Mutations in a nanobody directed at a methyltransferase domain-containing protein

The target was a methyltransferase domain-containing protein from Actinomycetota, possibly a single domain of it: METDHTAVERRLLDEALRPGTIALDAGCGRTTRLRNYRDRIVRLVGIDADEEAGRANPYLDEFLPTDLDDPLPFEDASFDLVYANFVLEHLAHPDRAFTEWRRVLRPGGSLLLLTSNRASPLMAAADRLPERLRLSIKRRGAGAAERDVYPTRYLANTPRRLAQMAVAAGFEPISVECVGTLHRYGARVPGAARVLRTVERLLPVDRRSTIVAAYR

The starting binder was a nanobody, numbered sequentially rather than by an antibody scheme: QVQLQESGGGLVQAGGSLRLSCAASGNTSNIDLYGWYRQAPGKERELVASIGSRGVTYYADSVKGRFTISRDNAKNTVYLQMNSLKPEDTAVYYCAADDEDNIYGNRFPDGGFPYWGQGTQVTVSS

This is the structural model for those sequences.
Amino acid sequence: METDHTAVERRLLDEALRPGTIALDAGCGRTTRLRNYRDRIVRLVGIDADEEAGRANPYLDEFLPTDLDDPLPFEDASFDLVYANFVLEHLAHPDRAFTEWRRVLRPGGSLLLLTSNRASPLMAAADRLPERLRLSIKRRGAGAAERDVYPTRYLANTPRRLAQMAVAAGFEPISVECVGTLHRYGARVPGAARVLRTVERLLPVDRRSTIVAAYR
Amino acid sequence: QVQLQESGGGLVQAGGSLRLSCAASGNTSNIDLYGWYRQAPGKERELVASIGSRGVTYYADSVKGRFTISRDNAKNTVYLQMNSLKPEDTAVYYCAADDEDNIYGNRFPDGGFPYWGQGTQVTVSS
């Protein structure tokens, strides 16, 4: 029922979202986790480089095909929330993305992001596995789900580097929390999900596999 | 690990009503969102309505005011009440569900839902 990442994301969205919010889903894809919060969002705009995926997203009021490494096609101070779900690790210029996210946000607006944590030893160990083994583990543990559409670059993917880029762009932190999400890769392997969950809970918090961060 | 079973489809005259049901079984405690999709012959599958764990609903423009989605958490069942049916509502209707562990918004081509029912036919005659 309640996973650590769901509880953190819910709390941060509850703090950031007010009735009448105008929100940007940066890297929206075919769906959005903001769908559960449409009662507070009066306009939901999505951007993604994958035009087919974004046009298929039924939860958006508007979709614009956009490369997130490019300047965004919006005026200054257009949005109350920018939401970036597992996008940051794919950017060639995450520093410029933070600058653009600050620019398109209204004063008092929030940036909420979820992204992989490169400080996680479990993520580092998984990245050293041969590709064939990694794909086998993903298929056996998570089923048919695949996440290989975009290359990963990991240029901003520790809590420390996120903080540096966010502050340089004019953000101040609301919350930066690390949560374990690797248990989902063991869902189809007997006992593996429990082991992964247990190991992640024993790690120092800043070493858990996913960063959930909010900035203003 | 979630199984979905639709019921309630059938043949109905234009202007009539039907109520679809979708019973969920298995590990249902983590379901974040239920959706009703439909697919007419020769057309792509489209989202008709969805309802989340917070009770937030979404409706496609084509069905707003005519269709109502609801859920009964005690029975793990989601419903689609379809009123003022039109011939263009004729389609196979599918129940779908997504869980909280789908953190990436999932890249499944069917709207990002990992769980689907087998579908139930709705036919609206003129």
């Amino acid at each position: 029922m309640e996973t650590d990442h769901t509880a953190v994301e819910r709390r941060l969205l509850d703090e950031a979202l007010r009735p009448g919010t105008i929100a940007l889903d940066a890297g929206c894809g075919r769906t959005t986790r903001l769908r559960n919060y449409r009662d507070r969002i009066v306009r939901l705009v999505g951007i993604d480089a994958d035009e087919e995926a974004g046009r298929a997203n039924p939860y958006l009021d508007e979709f614009l095909p956009t490369d997130l490494d490019d300047p965004l096609p919006f005026e200054d101070a257009s949005f109350d929330l920018v939401y970036a779900n597992f996008v940051l690790e794919h950017l060639a210029h995450p520093d410029r993305a933070f600058t653009e996210w600050r620019r398109v946000l209204r004063p008092g607006g929030s940036l909420l992001l979820l992204t992989s944590n490169r400080a996680s030893p479990l993520m580092a160990a998984a990245d050293r596995l041969p590709e064939r083994l990694r794909l086998s583990i993903k298929r056996r543990g998570a089923g048919a789900a695949e996440r290989d559409v975009y290359p990963t670059r990991y240029l901003a993917n520790t809590p420390r580097r996120l903080a540096q880029m966010a502050v340089a762009a004019g953000f101040e932190p609301i919350s930066v929390e690390c949560v374990g999400t690797l248990h989902r890769y063991g869902a189809r392997v007997p006992g593996a999900a429990r082991v992964l969950r247990t190991v992640e809970r024993l790690l120092p918090v800043d070493r858990r596999s996913t960063i959930v961060a909010a900035y203003r | 690990q979630v199984q979905l079973q639709e019921s309630g489809g059938g043949l109905v005259q234009a202007g009539g009503s039907l109520r679809l049901s979708c019973a969920a079984s298995g590990n249902t405690s983590n379901i974040d969102l239920y959706g009703w999709y439909r697919q007419a012959p020769g057309k792509e599958r489209e989202l008709v309505a969805s309802i989340g764990s917070r009770g937030v609903t979404y409706y496609a423009d084509s069905v707003k005011g005519r269709f109502t989605i609801s859920r009964d958490n005690a029975k793990n069942t989601v419903y689609l009440q379809m009123n003022s049916l039109k011939p263009e509502d004729t389609a196979v209707y599918y129940c779908a569900a997504d869980d909280e562990d789908n953190i990436y918004g999932n890249r499944f081509p069917d709207g990002g839902f990992p769980y689907w029912g087998q579908g139930t036919q709705v036919t609206v005659s003129s």

All structures, and the effects of all mutations, were inferred from computational predictions rather than measured.

1. The first candidate carried Leu33Ile+Arg107Ser. Binder Leu33 in CDR1 had rested against target Arg35, while Arg107 in CDR3 had only grazed target Val149 and Tyr150. In terms of predicted binding, the pair made the nanobody superior to the starting design, and it became the incumbent, the design on which further mutations were made. Ile33 kept the packing, and Ser107 hydrogen-bonded to the backbone of target Asp148. A short polar side chain may have suited that spot better than a long, loosely held one, although neither mutation was tested alone.

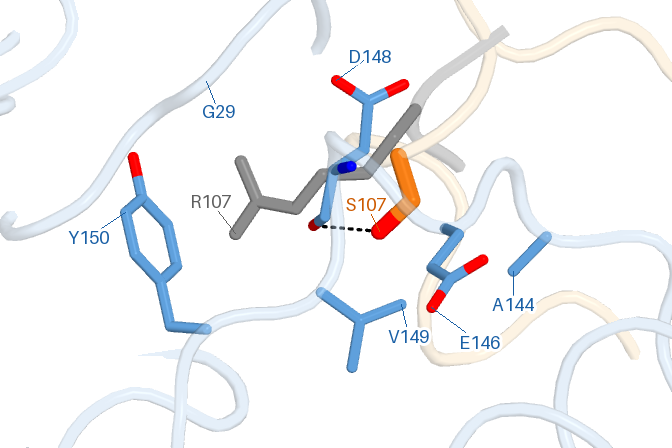
Arg107Ser near target Asp148, Val149 and Tyr150, with the old side chain in gray, the new one in orange and target residues in blue. Here and below, any dashes link polar atoms that lie close in one sampled model; only those that persist from model to model count as bonds in the text.

2. Gly52Asn+Asp98Trp changed a CDR2 glycine lying just within reach of target Asn36 and a CDR3 aspartate that had formed a salt bridge with target Arg35. As far as modelled binding went, the combination was highly detrimental and was discarded. The candidate could not be placed reliably on the target. Exchanging the arginine's charge partner for a bulky ring was a plausible cause, as was crowding at position 52.

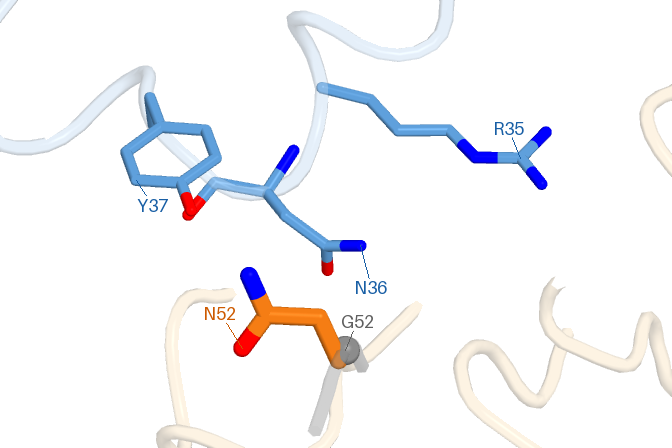
Gly52Asn beside target Arg35, Asn36 and Tyr37, with the candidate laid onto the earlier design's pose.

3. Asn30Thr+Val56Ser+Asn106Ile altered one residue in each CDR. Binder Asn30 had hydrogen-bonded to the backbone of target Met1, Val56 had lain against target Asn36, Arg38 and Asp39, and Asn106 against target Gly29. The predicted effect was to weaken binding greatly, and the incumbent stood. No dependable pose emerged, so contacts could not assign the loss, though a branched, nonpolar isoleucine may have fitted poorly against the target loop.

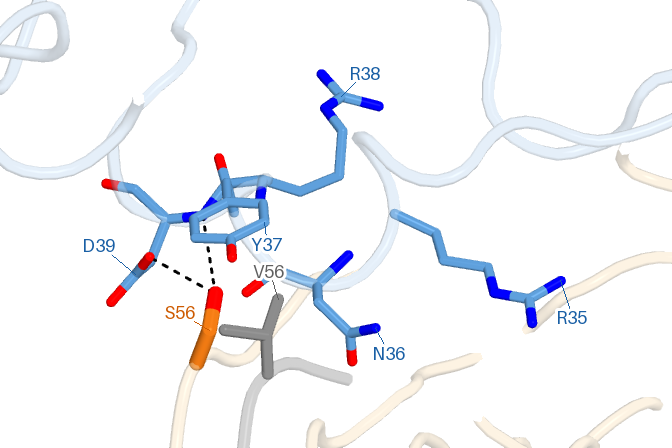
Val56Ser with target Asn36, Arg38 and Asp39.

4. Val56Trp+Tyr58Lys replaced the same CDR2 valine and a nearby tyrosine that had packed against target Pro58 and Tyr59. Carrying both, the binder was expected to attach far less firmly, and neither was kept. Trp56 packed only against target Arg38, and binder Arg54 lost its salt bridge with target Asp39. Lys58 still reached both of the tyrosine's partners and bonded to the Pro58 backbone. The bulk of tryptophan, the loss of the ring at 58, or both may have unsettled CDR2.

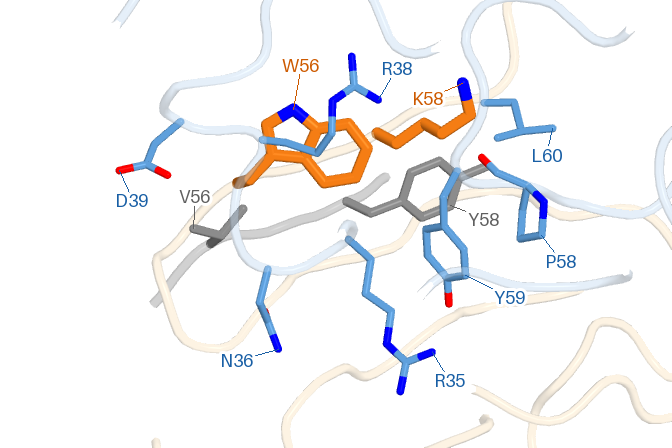
Val56Trp+Tyr58Lys among target Asn36, Arg38, Asp39, Pro58 and Tyr59.

5. Ser50His+Asp98Arg+Asn102Tyr involved three polar contacts: a hydrogen bond from CDR2 Ser50 to target Tyr59, the salt bridge from Asp98 to target Arg35, and a bond from the backbone of CDR3 Asn102 to target Arg33. In this variant, the computed association was much weaker than in the incumbent, which was retained. The binder's position was uncertain. Repulsion between the new arginine and target Arg35 was a reasonable explanation, though the two added rings could also have interfered.

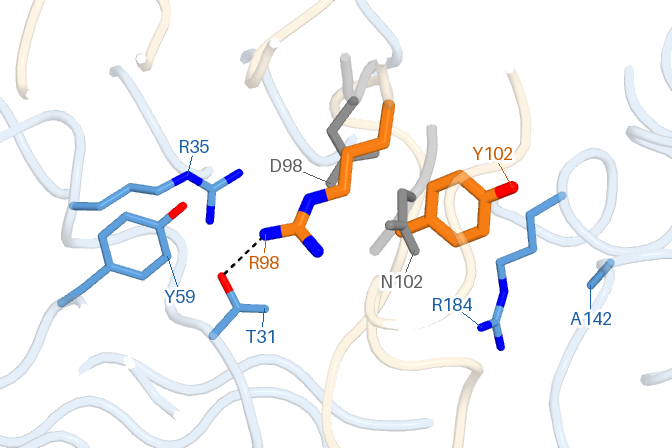
Asp98Arg+Asn102Tyr with target Thr31, Arg35, Tyr59 and Arg184.

6. Asp32Asn+Gly105Pro neutralized a CDR1 aspartate that had paired with target Arg35 and hydrogen-bonded to target Asn36, and replaced a CDR3 glycine that had skimmed target Thr31. The mutations were predicted to make the binder inferior to the incumbent and were dropped. Asn32 made only glancing contacts. Pro105 gained a main-chain hydrogen bond with target Arg30, but binder Glu100, Asn102 and Asn106 lost interactions. Either the missing charge or a stiffened CDR3 could have been responsible.

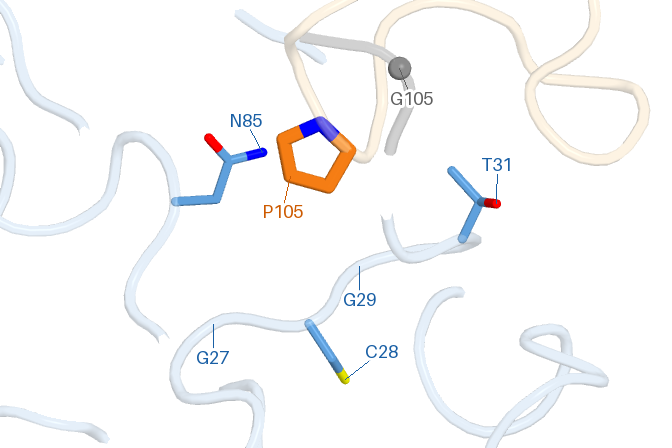
Gly105Pro near target Gly29, Thr31 and Asn85, with the old binder laid onto the new pose.

7. Asn30Trp+Tyr104Glu+Phe108Arg spanned CDR1 and CDR3. Binder Asn30 had bonded to the backbone of target Met1, Tyr104 had contacted target Phe86, Arg184 and Tyr185, and Phe108 had lain on target Gly143. For predicted binding the set was beneficial, and this candidate became the incumbent. Trp30 spread over target Met1, Glu2 and Thr3. Glu104 stayed against Phe86 and formed a salt bridge with Arg184, whereas Arg108 scarcely met the target. Broader packing at the target's N-terminus and the new charge pair were the likeliest contributors, in unknown proportion.

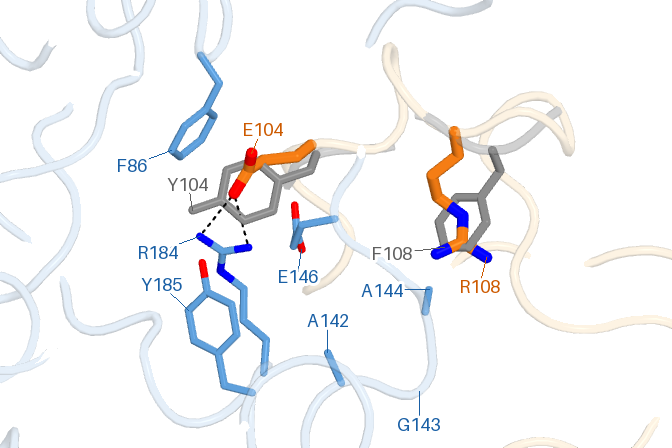
Tyr104Glu+Phe108Arg with target Phe86, Gly143, Arg184 and Tyr185.

8. Ser50Gly+Arg54Ser+Gly112Asn removed the hydroxyl bonded to target Tyr59, shortened a CDR2 arginine lying on target Tyr37 near Arg40, and enlarged a CDR3 glycine at the edge of target Thr31. These changes weakened modelled binding sharply and were not carried forward. Without a trustworthy pose, the cause could only be surmised: CDR2 may have lost support, or CDR3 the conformational freedom of glycine.

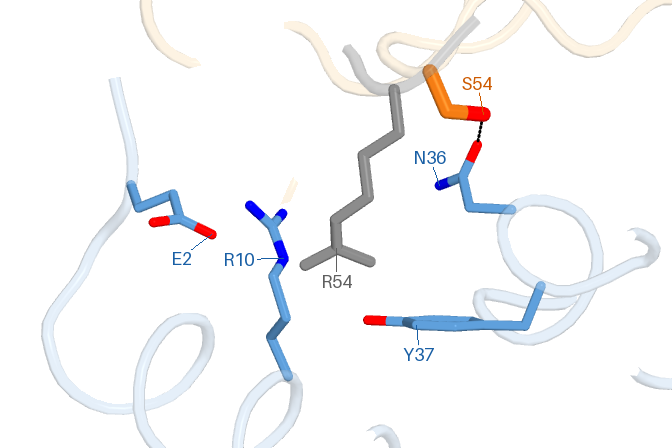
Arg54Ser with target Glu2, Arg10, Asn36 and Tyr37.

9. Arg54Tyr+Asn106Tyr replaced the same arginine and a CDR3 asparagine that by then hydrogen-bonded to target Gly27, Arg30 and Asn85 and leaned on Thr31. With both tyrosines, the binder was predicted to hold the target much less firmly, leaving the incumbent in place. No convincing complex was obtained. As with isoleucine in candidate 3, a bulkier residue at 106 may not have fitted among the target's backbone groups, although the loss of Arg54 was also a suspect.

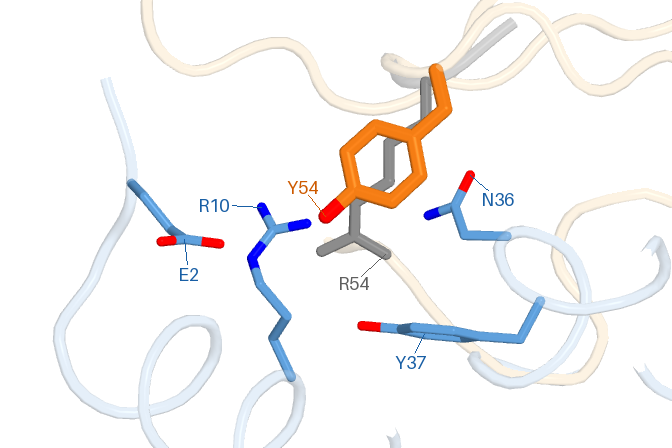
Arg54Tyr near target Asn36 and Tyr37, with the candidate laid onto the earlier design's pose.

10. Asn102Asp+Gly111Asp put acids at two CDR3 positions that had been only lightly engaged, the first with target Arg33 and the second with target Arg30, Thr31 and Arg35. The expected bond with the target was weaker than in the incumbent, and the candidate was set aside. The Asp102 backbone bonded to Arg33, but Asp111 found no lasting partner, and binder Asn106 lost its hold on target Gly27, Arg30 and Thr31. A side chain at 111 may have distorted the loop.

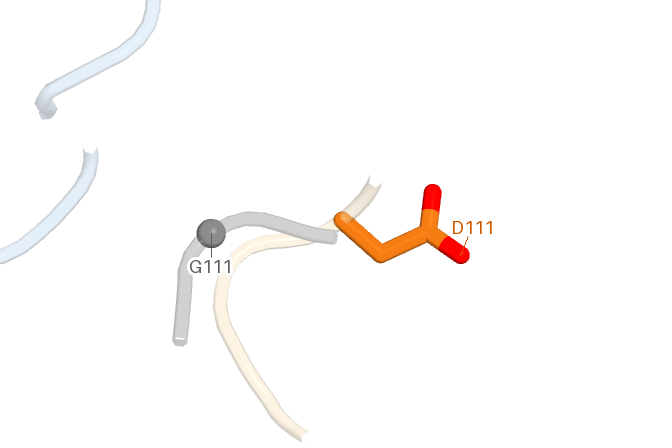
Gly111Asp, with the old binder laid onto the new pose and no target residue close enough to be drawn.

11. Glu100Gly+Ile103Pro also lay in CDR3. Binder Glu100 had contacted target Glu2, Thr3, His5 and Thr6, and Ile103 had nestled among target His5, Phe86, Thr181 and Arg184. In computed binding the candidate was superior to the incumbent and replaced it. Gly100 bonded through its backbone to Thr3 and His5, and Pro103 preserved the isoleucine's contacts. Salt bridges formed from binder Asp101 to target Arg197 and from binder Arg54 to target Asp39, while that from binder Asp32 to target Arg35 disappeared. Glycine and proline together may have favored a better-fitting loop shape.

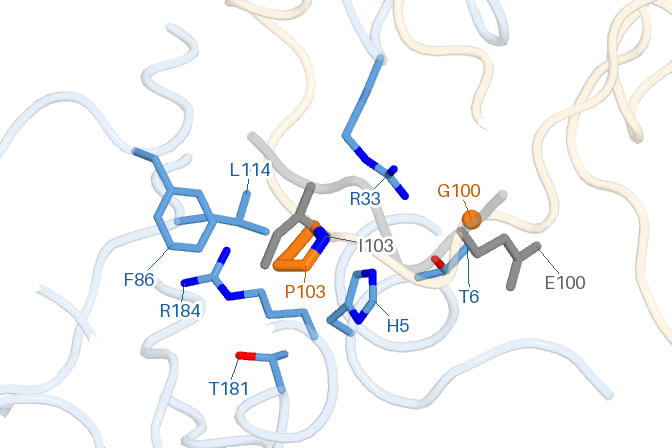
Glu100Gly+Ile103Pro with target His5, Thr6, Phe86, Thr181 and Arg184.

12. Tyr58Thr+Phe113Ser removed two aromatic rings, one in CDR2 that had covered target Pro58 and Tyr59 and one in CDR3 that had hardly reached target Arg35. The pair was severely detrimental to predicted binding and was rejected. The binder shifted, Thr58 no longer covered that patch, and Trp30 left target Met1 and Glu2. Threonine was probably too small to stand in for the ring, though Phe113 may also have supported CDR3 from within.

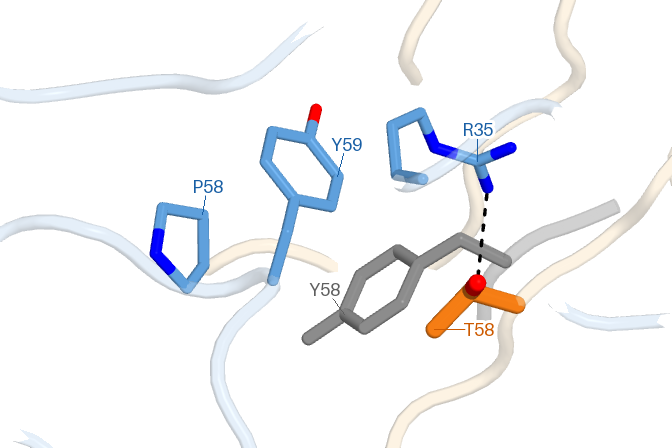
Tyr58Thr with target Arg35, Pro58 and Tyr59.

13. Val56Ser+Tyr58His changed the CDR2 residues that had packed against target Asn36, Arg38 and Asp39 and against target Pro58 and Tyr59, respectively. The mutations left modelled binding about as it was, and the incumbent remained. Ser56 hydrogen-bonded to Asp39 and the Asn36 backbone, while His58 lay on Tyr59 and bonded to the Pro58 backbone. These polar contacts apparently offset the reduced packing and the contacts lost by binder Ser50 and Arg54. The tolerance of Ser56 suggested that the other mutations had mattered more in candidate 3.

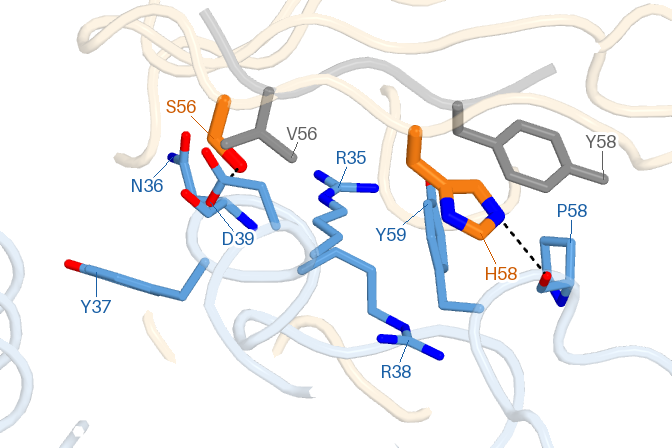
Val56Ser+Tyr58His with target Asn36, Asp39, Pro58 and Tyr59.

14. Tyr58His+Asn102Asp+Asn106Gly combined the same histidine substitution with changes to binder Asn102, which had rested on target Arg184, and Asn106, which had engaged target Gly27, Cys28, Arg30 and Asn85. So modified, the binder was expected to attach with roughly equal firmness, and it did not displace the incumbent. His58 behaved as before, Asp102 formed a salt bridge with Arg184, and Gly106 kept only the main-chain bond to Arg30. The charge pair may have compensated for the missing side chain, or that side chain may have contributed little.

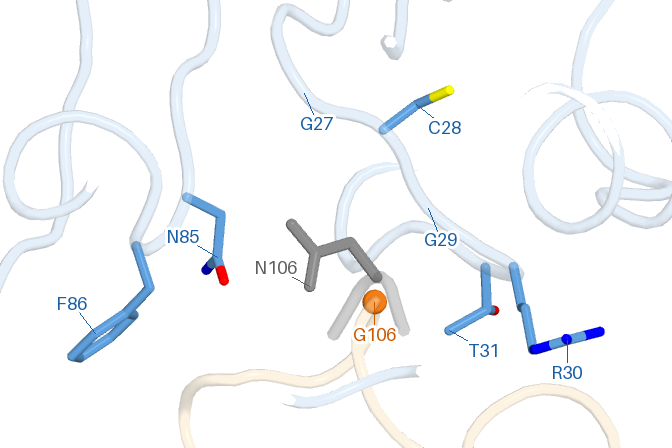
Asn106Gly with target Gly27, Cys28, Arg30 and Asn85.

15. Gly100Ser+Pro103Ile+Gly111Asn restored isoleucine where proline had sat against target His5 and Phe86, and replaced two CDR3 glycines whose backbones had bonded to target Thr3 and His5 (Gly100) and Thr31 (Gly111). The predicted association was far weaker than in the incumbent, which was kept. Ile103 made the same contacts as proline, but Ser100 lost the bond to Thr3 and Asn111 the bond to Thr31. The salt bridges to target Asp39 and Arg197 also vanished. In keeping with candidate 10, the loop may have depended on glycine for its shape, although no single mutation was isolated.

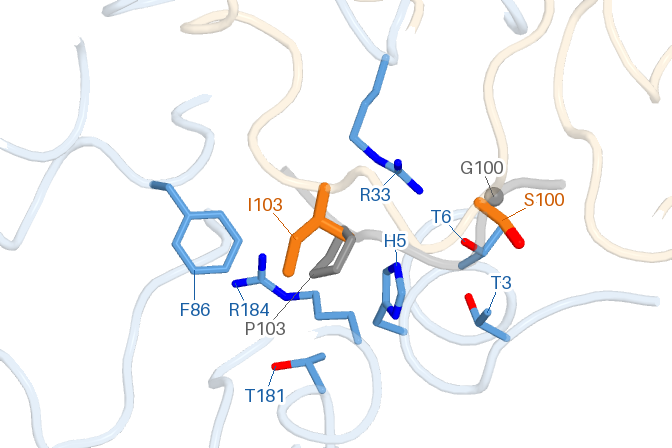
Gly100Ser+Pro103Ile with target Thr3, His5, Phe86, Thr181 and Arg184.

The best design overall was candidate 11, which carried Asn30Trp+Leu33Ile+Glu100Gly+Ile103Pro+Tyr104Glu+Arg107Ser+Phe108Arg. Its interface was modelled with confidence, and it was predicted to bind far better than the starting nanobody. Its sequence was: QVQLQESGGGLVQAGGSLRLSCAASGNTSWIDIYGWYRQAPGKERELVASIGSRGVTYYADSVKGRFTISRDNAKNTVYLQMNSLKPEDTAVYYCAADDGDNPEGNSRPDGGFPYWGQGTQVTVSS

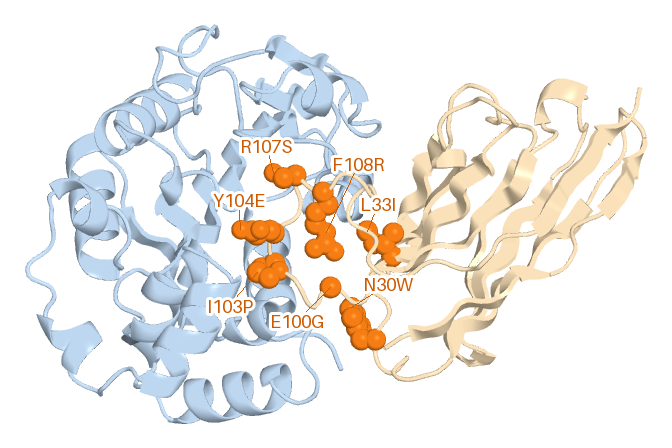
The whole final complex, with the target in pale blue, the binder in pale orange and the side chains that differ from the start as orange spheres.

The predictions favored a binder whose CDR3 followed the target closely and offered acids to its arginines. This meant glycine at 100 and 111, proline or isoleucine at 103 against target His5 and Phe86, and Asp101 and Glu104 facing target Arg197 and Arg184, respectively. Position 106 accommodated asparagine or glycine. In CDR1, the preferred design laid tryptophan at 30 over the target's N-terminus and kept Asp32 and an aliphatic residue at 33 beside target Asn36 and Arg35. In CDR2, the predictions favored Ser50, Arg54, a small residue at 56, and a ring, tyrosine or histidine, at 58 against target Tyr59.

Because mutations always came in groups, the features to avoid were inferred from combinations. The predictions disfavored candidates that replaced binder Asp32, Ser50, Arg54 or Asp98, added bulk at 56 or 106, removed the ring at 58, or substituted the glycines at 52, 105, 111 or 112.